# Mutational analysis of a minibinder against a Desulfovibrionales redoxin domain protein

The target was a redoxin domain protein from Desulfovibrionales.

Target sequence: MNFLKTFVLLLLLSFLPSNALSQDIHKAGIHDFKNIVESNKGKVLIINFWATWCSPCVKEFPGLMNMRQEFSEDELTIIGISMDYGMRPVENFVKLNKVNFPILLDDESIGSMLDIKSIPRTLIYNRAGEKILDHLGFISEESFRHVIERLLKMP

Starting minibinder sequence: MKWDNEEVKRKVREFLEELKRNGVKEYEVEEKEEYLRVRAITKEGELEEYRLEIALEMILAKKWNGKKFMTVKLIPLK

A model of the two together, with the target as the first chain:
Amino acid sequence: MNFLKTFVLLLLLSFLPSNALSQDIHKAGIHDFKNIVESNKGKVLIINFWATWCSPCVKEFPGLMNMRQEFSEDELTIIGISMDYGMRPVENFVKLNKVNFPILLDDESIGSMLDIKSIPRTLIYNRAGEKILDHLGFISEESFRHVIERLLKMP
Amino acid sequence: MKWDNEEVKRKVREFLEELKRNGVKEYEVEEKEEYLRVRAITKEGELEEYRLEIALEMILAKKWNGKKFMTVKLIPLK
Repeated sequence: MNFLKTFVLLLLLSFLPSNALSQDIHKAGIHDFKNIVESNKGKVLIINFWATWCSPCVKEFPGLMNMRQEFSEDELTIIGISMDYGMRPVENFVKLNKVNFPILLDDESIGSMLDIKSIPRTLIYNRAGEKILDHLGFISEESFRHVIERLLKMP
Repeated sequence: MKWDNEEVKRKVREFLEELKRNGVKEYEVEEKEEYLRVRAITKEGELEEYRLEIALEMILAKKWNGKKFMTVKLIPLK
């Protein structure tokens, strides 16, 4: 009589949340920041500095997520760099909101290097790797789309 | 010149009116070679400086923060 043991084991396997294993948030420092900029030459690059406790930052995320879906990986990279003090609030936010672009947690060195005093702050690089926007404050979905489209049309 | 366009003038005036609604008492506008310089004084007597630049079919409004000009408003031209 092994049917009950087999049935219980199959039920236990079906309750394992696959999403918990697919959303590893990593800390990032200055070397990671520089590598992100260099390795994304050829694409429009958006680096968004945010935190889970920042209401206007959170308000930007639906627009950023829509841009991730609207443009291909060959055209656009979006990176969120969290200024949160701990990993767990960021992990919870990413899971609950199904954030569809990479999120990193600043190890305090990136924020220090860039002198980040207020968020949201958004850096946008053209395909040549040149920073063309250093924006403080909320950016609407329409403004994100407008900038991305213009930058993709430029040589 | 690019600042003489009627749509651009209208958008610039809208931005300047927004500054006044948000606490600017008075301002001066001066056309420079690559931007408009806006020097403002708030109702509290604080001095503020902005640069309006045209790029990406937008007016980029940048504000001086004591170290550099940061973009604080994106104004589409279409």

All structures described here were predicted, and every change in binding was computed from the modelled interfaces rather than measured.

## Trial 1: Met70 to Ala

Mutating the binder's Met70 to Ala sent computed binding sharply down. From its place on the fifth strand, the methionine had rested against Arg121 and Asp134 of the target. The alanine variant could not be placed reliably on the target, so its contacts were unknown. A lone methyl group was probably too short to cover this patch. The starting design remained the current lead.

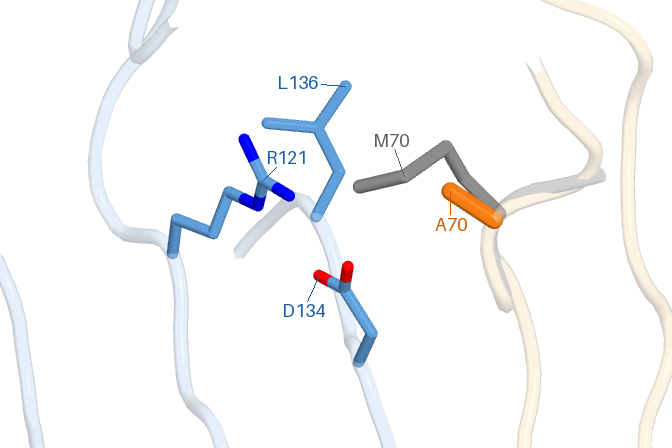
Met70 to Ala beside target Arg121, Asp134 and Leu136, with the old side chain in gray, the new one in orange and target residues in blue. The close-ups each come from a single predicted structure, whose polar contacts are dashed; a bond that most other predictions lack is treated as absent in the text.

## Trial 2: Pro76 to Ile

With Pro76 mutated to Ile, computed binding went up by a large margin. The proline, further along the binder's fifth strand, had made no lasting contact with the target, whereas isoleucine lay against Glu142 and His146 in a target helix. Its branched hydrocarbon side chain plausibly extended the buried surface, and isoleucine also suits a strand better than proline does. This variant became the current lead.

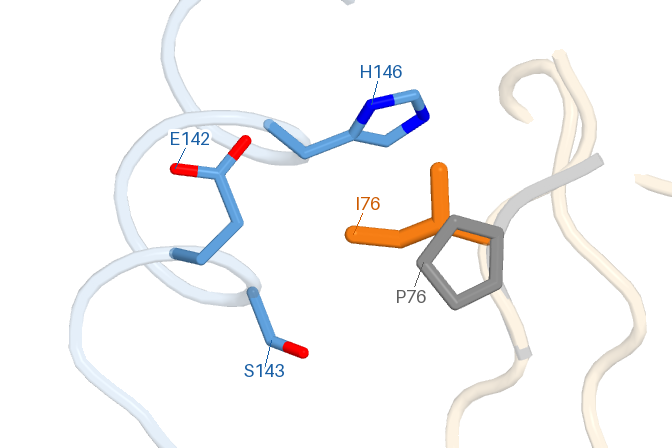
Pro76 to Ile, shown with target Glu142, Ser143 and His146.

## Trial 3: Met70 to Leu

The mutation of Met70 to Leu raised computed binding. Leucine kept the methionine's contacts with target Arg121 and Asp134 and also reached Leu136. It is similar in size to methionine but branched and less flexible, which may have given a closer fit against the target's strands. Leu70 joined Ile76 in the current lead.

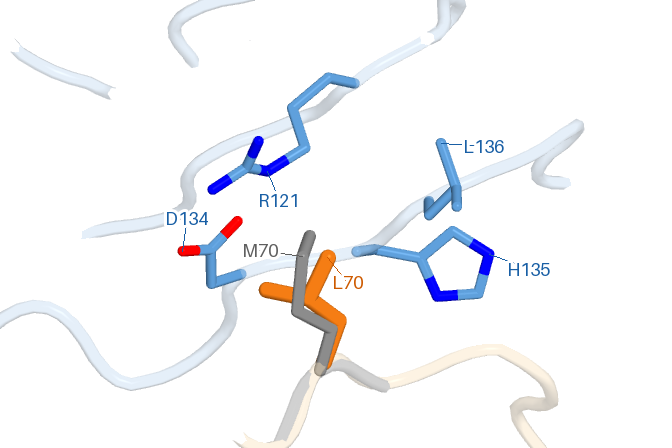
Met70 to Leu, shown with target Arg121, Asp134, His135 and Leu136.

## Trial 4: Asn65 to Ser

Computed binding went down when Asn65, in a binder loop, was mutated to Ser. Neither residue touched the target consistently, so the contacts did not explain the loss. An effect on the shape of the loop was possible but not demonstrated. Asn65 was retained.

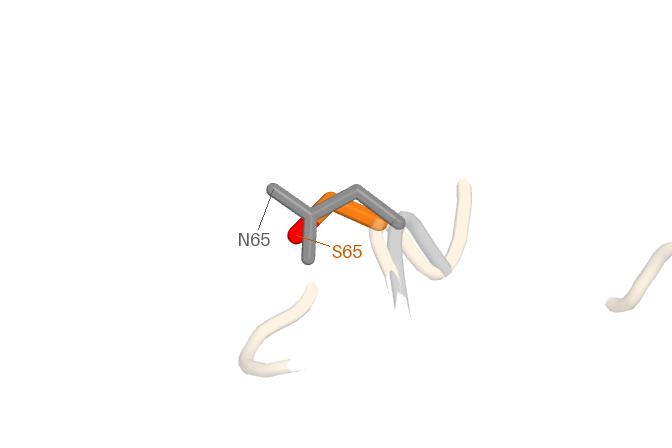
Asn65 to Ser, with no target residue near enough to be drawn.

## Trial 5: Leu70 to Phe

Replacing Leu70 with Phe lowered computed binding. The ring met the same target residues as leucine had, namely Arg121, Asp134 and Leu136, so no lost partner accounted for the decline. A flat, rigid and somewhat larger side chain may simply have fitted this surface less well than an aliphatic one. The current lead kept its leucine.

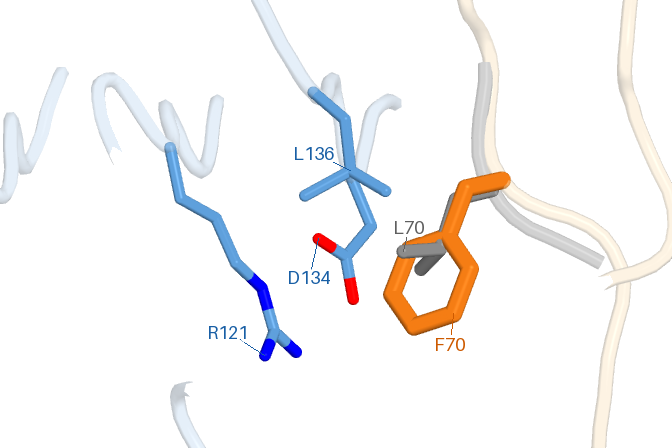
Leu70 to Phe, shown with target Arg121, Asp134 and Leu136.

## Trial 6: Leu70 to Asn

When Leu70 was mutated to Asn, computed binding fell. Asparagine formed a hydrogen bond to target Asp134 but gave up the leucine's close packing with Arg121, Asp134 and Leu136. The two side chains have similar outlines, which suggested that nonpolar coverage was worth more here than a hydrogen bond that had to compete with water. The mutation was discarded.

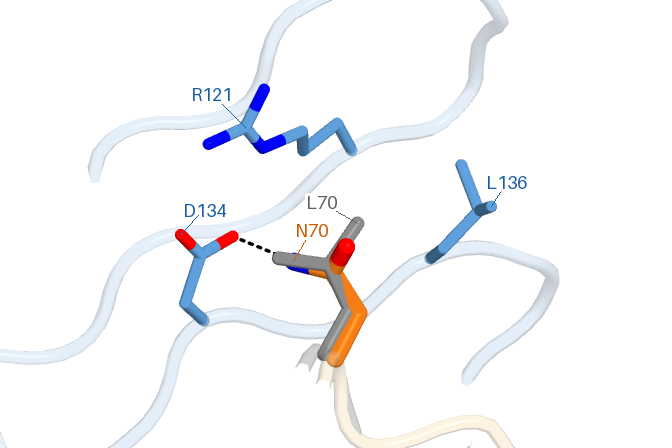
Leu70 to Asn, shown with target Arg121, Asp134 and Leu136.

## Trial 7: Leu74 to Tyr

Mutation of Leu74 to Tyr brought a steep drop in computed binding. This leucine, on the binder's fifth strand, had nestled among target Leu133, His135, Ile139 and Ser143. With tyrosine, the prediction gave no trustworthy arrangement of the two proteins. The site was probably too confined for a long aromatic side chain ending in a hydroxyl group. Leu74 stayed in the current lead.

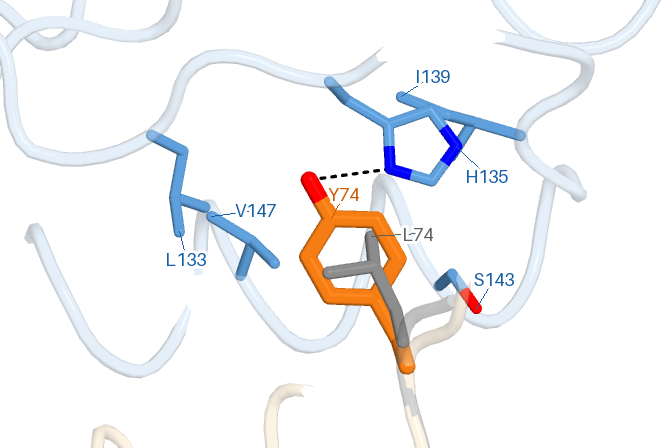
Leu74 to Tyr, shown with target Leu133, His135, Ile139, Ser143 and Val147.

## Trial 8: Leu70 to Arg

Changing Leu70 to Arg drove computed binding far down. Arginine preserved the contacts with target Arg121, Asp134 and Leu136, added His135 and formed a salt bridge with Asp134. However, it also brought a positive charge close to the target's Arg121. That repulsion, together with the cost of partly burying a charged group, probably outweighed the new interactions. The current lead was unchanged.

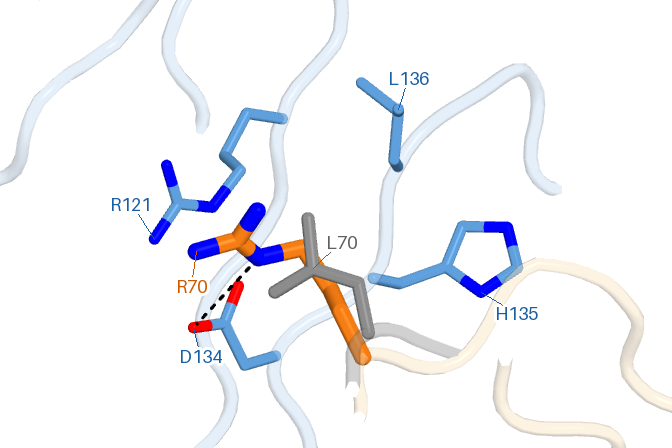
Leu70 to Arg, shown with target Arg121, Asp134, His135 and Leu136.

## Trial 9: Lys68 to Ala

Computed binding went up on mutating Lys68 to Ala. In the current lead, this binder loop residue had held its positive charge near target Arg121, and its salt bridge with Asp134 in the starting design was no longer seen. Alanine made no persistent contact with the target, so the gain most likely came from relieving repulsion. Ala68 was carried forward with Leu70 and Ile76.

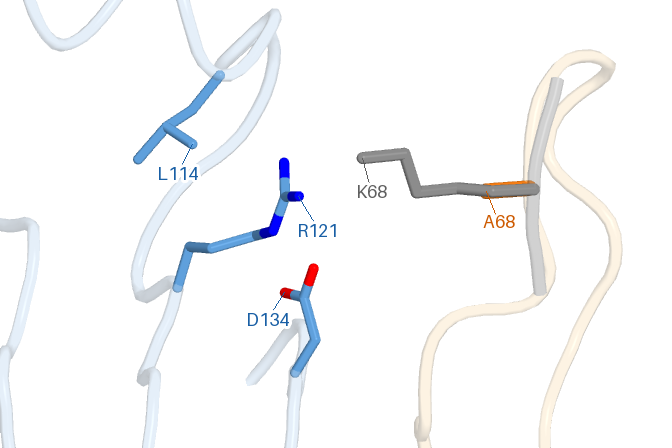
Lys68 to Ala, shown with target Leu114, Arg121 and Asp134.

## Trial 10: Glu57 to Gln

The mutation of Glu57 to Gln cut computed binding severely. From a binder loop, the glutamate had lain along target Arg150 and formed a salt bridge with it, while making a backbone hydrogen bond to His146. The position of the glutamine variant on the target was too uncertain to interpret. Since glutamine has nearly the same shape but no charge, the pairing with Arg150 appeared to be an important anchor. Glu57 was kept.

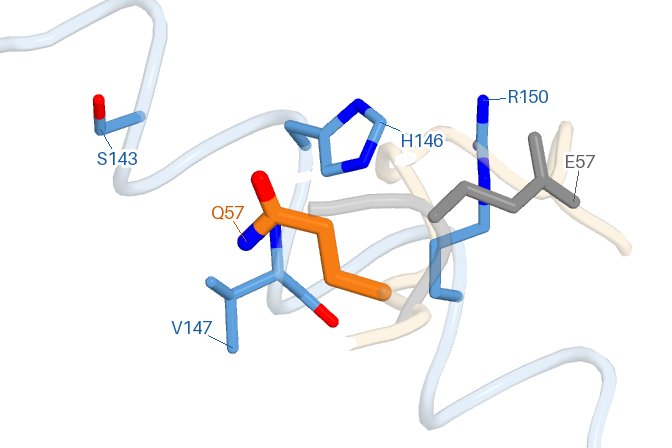
Glu57 to Gln, with the variant superimposed on the earlier design's pose beside target Ser143, His146, Val147 and Arg150.

## Trial 11: Lys67 to Arg

Exchanging Lys67 for Arg left computed binding essentially level. At this binder loop position, both residues touched target Asp115 and formed a salt bridge with it. Either long, positively charged side chain seemed able to serve the aspartate. With nothing gained, the current lead retained Lys67.

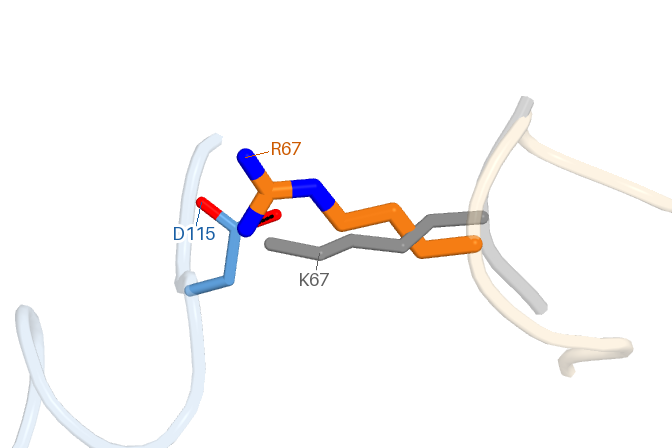
Lys67 to Arg, shown with target Asp115.

## Trial 12: Leu70 to Glu

With Leu70 mutated to Glu, computed binding went down markedly. In the current lead, the leucine sat against target Arg121 and Asp134. Glutamate touched only Leu136 and formed no salt bridge with Arg121, while binder Leu74 lost its contact with target Ser143. The neighbouring Asp134 may have repelled the carboxylate, just as Arg121 had appeared to oppose arginine. The mutation was not adopted.

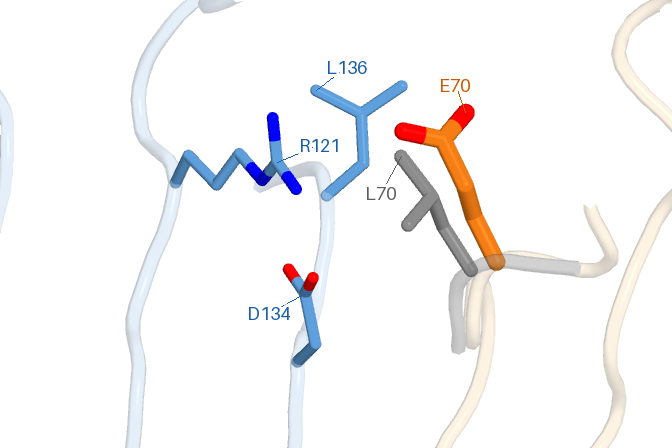
Leu70 to Glu, shown with target Arg121, Asp134 and Leu136.

## Trial 13: Leu56 to Glu

A large fall in computed binding followed the mutation of Leu56 to Glu. This binder loop residue had leaned on target Arg150 and Leu151 and made a backbone hydrogen bond to His146. No dependable binding geometry emerged for the variant. Although Arg150 offered a possible charge partner, the site probably needed a nonpolar side chain to cover Leu151 and the aliphatic stem of the arginine. Leu56 remained in place.

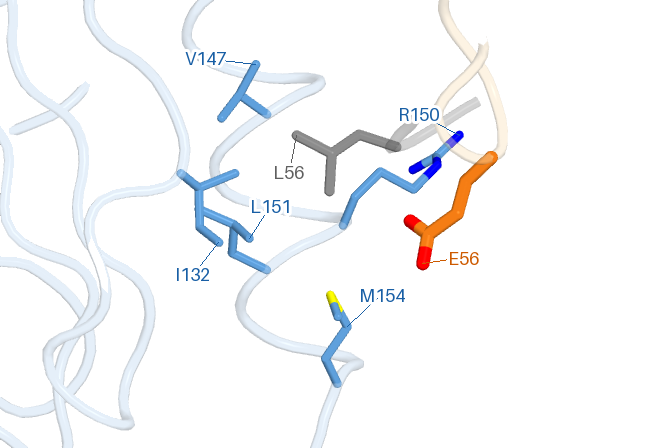
Leu56 to Glu, with the variant superimposed on the earlier design's pose beside target Ile132, Val147, Arg150, Leu151 and Met154.

## Trial 14: Ile76 to Pro

Reverting Ile76 to Pro took computed binding down substantially. The isoleucine's contacts with target Glu142 and His146 disappeared, and proline supplied no stable replacement. The result mirrored Trial 2 and showed that the predicted benefit of isoleucine persisted alongside Ala68 and Leu70. The current lead kept Ile76.

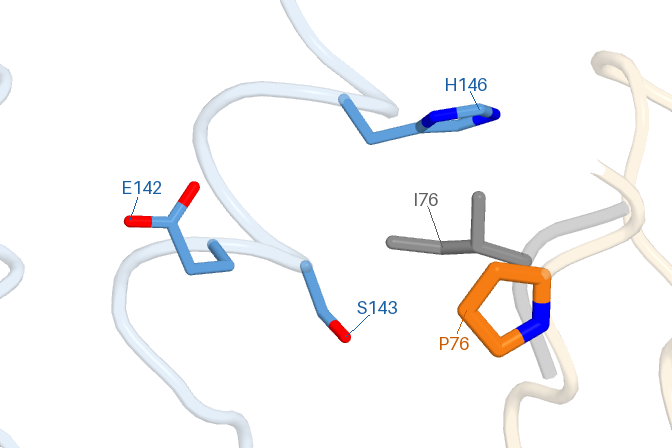
Ile76 to Pro, shown with target Glu142, Ser143 and His146.

## Trial 15: Ile76 to Ala

Shortening Ile76 to Ala reduced computed binding. Alanine did not keep the contacts with target Glu142 and His146. Binder Glu57 also lost its backbone hydrogen bond to His146, and binder Leu74 no longer touched target Ser143, suggesting that isoleucine helped seat its neighbours on the helix. The decline was smaller than with proline, so both side-chain reach and backbone compatibility probably mattered. Isoleucine was again retained.

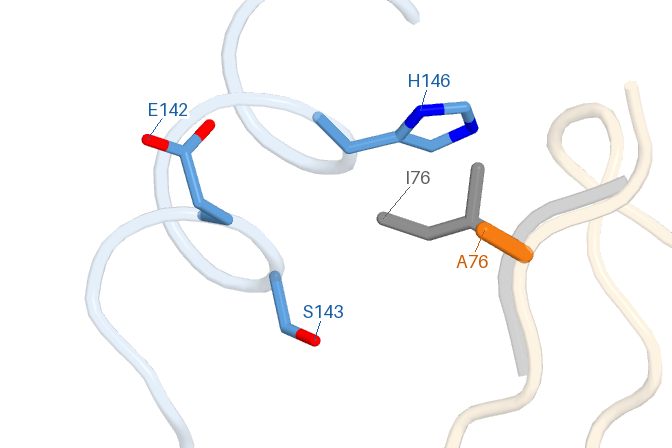
Ile76 to Ala, shown with target Glu142, Ser143 and His146.

## Trial 16: Leu70 to Trp

Computed binding went down heavily when Leu70 was mutated to Trp. Tryptophan stayed against target Arg121 and reached Leu136, but lost the contact with Asp134. Taken with the milder loss for phenylalanine, this suggested that the site tolerated aromatic side chains less well as they grew larger. The current lead was left as it stood.

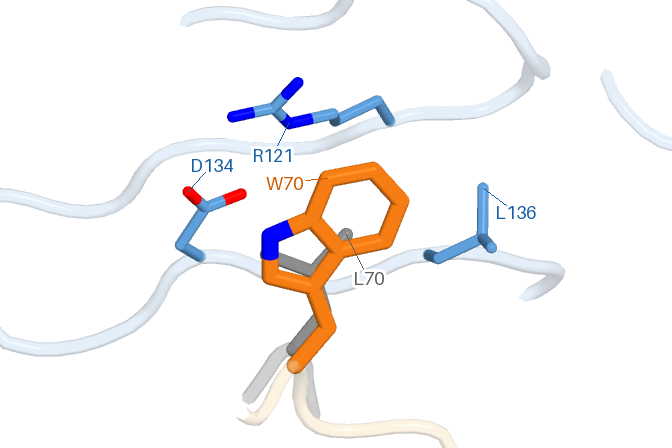
Leu70 to Trp, shown with target Arg121, Asp134 and Leu136.

## The final design and the preferences of the target

The best design carried three mutations: Lys68 to Ala, Met70 to Leu and Pro76 to Ile. Its computed binding was far above that of the starting design, and its interface was predicted with confidence.

Final minibinder sequence: MKWDNEEVKRKVREFLEELKRNGVKEYEVEEKEEYLRVRAITKEGELEEYRLEIALEMILAKKWNGKAFLTVKLIILK

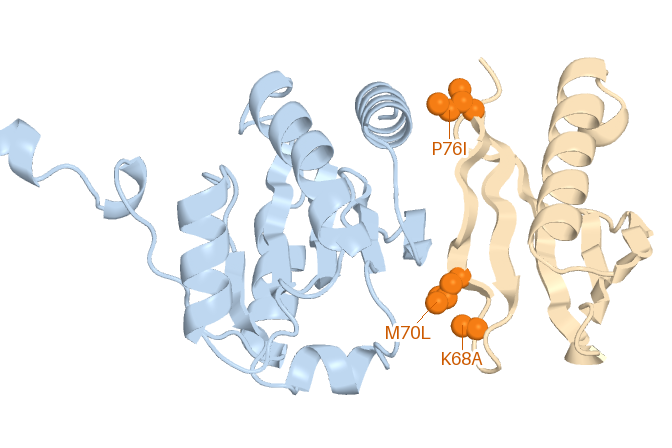
The whole final complex, with the target in pale blue, the binder in pale orange and the side chains that differ from the starting design as orange spheres.

The predictions favored aliphatic side chains of moderate size at four binder positions. These were Leu56 against target Arg150 and Leu151; Leu70 against Arg121 and Asp134; Leu74 among Leu133, His135, Ile139 and Ser143; and Ile76 against Glu142 and His146. Binder Thr71 made backbone hydrogen bonds to the target strand from Asp134 to Leu136, binder Met58 touched target His146 and Val147, and binder Leu60 touched target Leu133. None of those three was mutated, so their side-chain preferences remained untested.

Charge was favored where it had a clear partner. A negative side chain at binder position 57 paired with target Arg150, and either lysine or arginine at position 67 paired with target Asp115. At position 68, near target Arg121, a small neutral residue was preferred to lysine.

The predictions disfavored removing the charge at binder position 57, placing glutamate at 56 or tyrosine at 74, and using proline or alanine at 76. Serine at 65 was also less favorable than asparagine, for reasons the contacts did not reveal. At position 70, the small, polar, charged and aromatic residues tried all lowered computed binding, even when they gained a hydrogen bond or salt bridge. Although the target carried opposite charges side by side there, the predictions favored covering them with a well-fitting leucine over pairing with either one.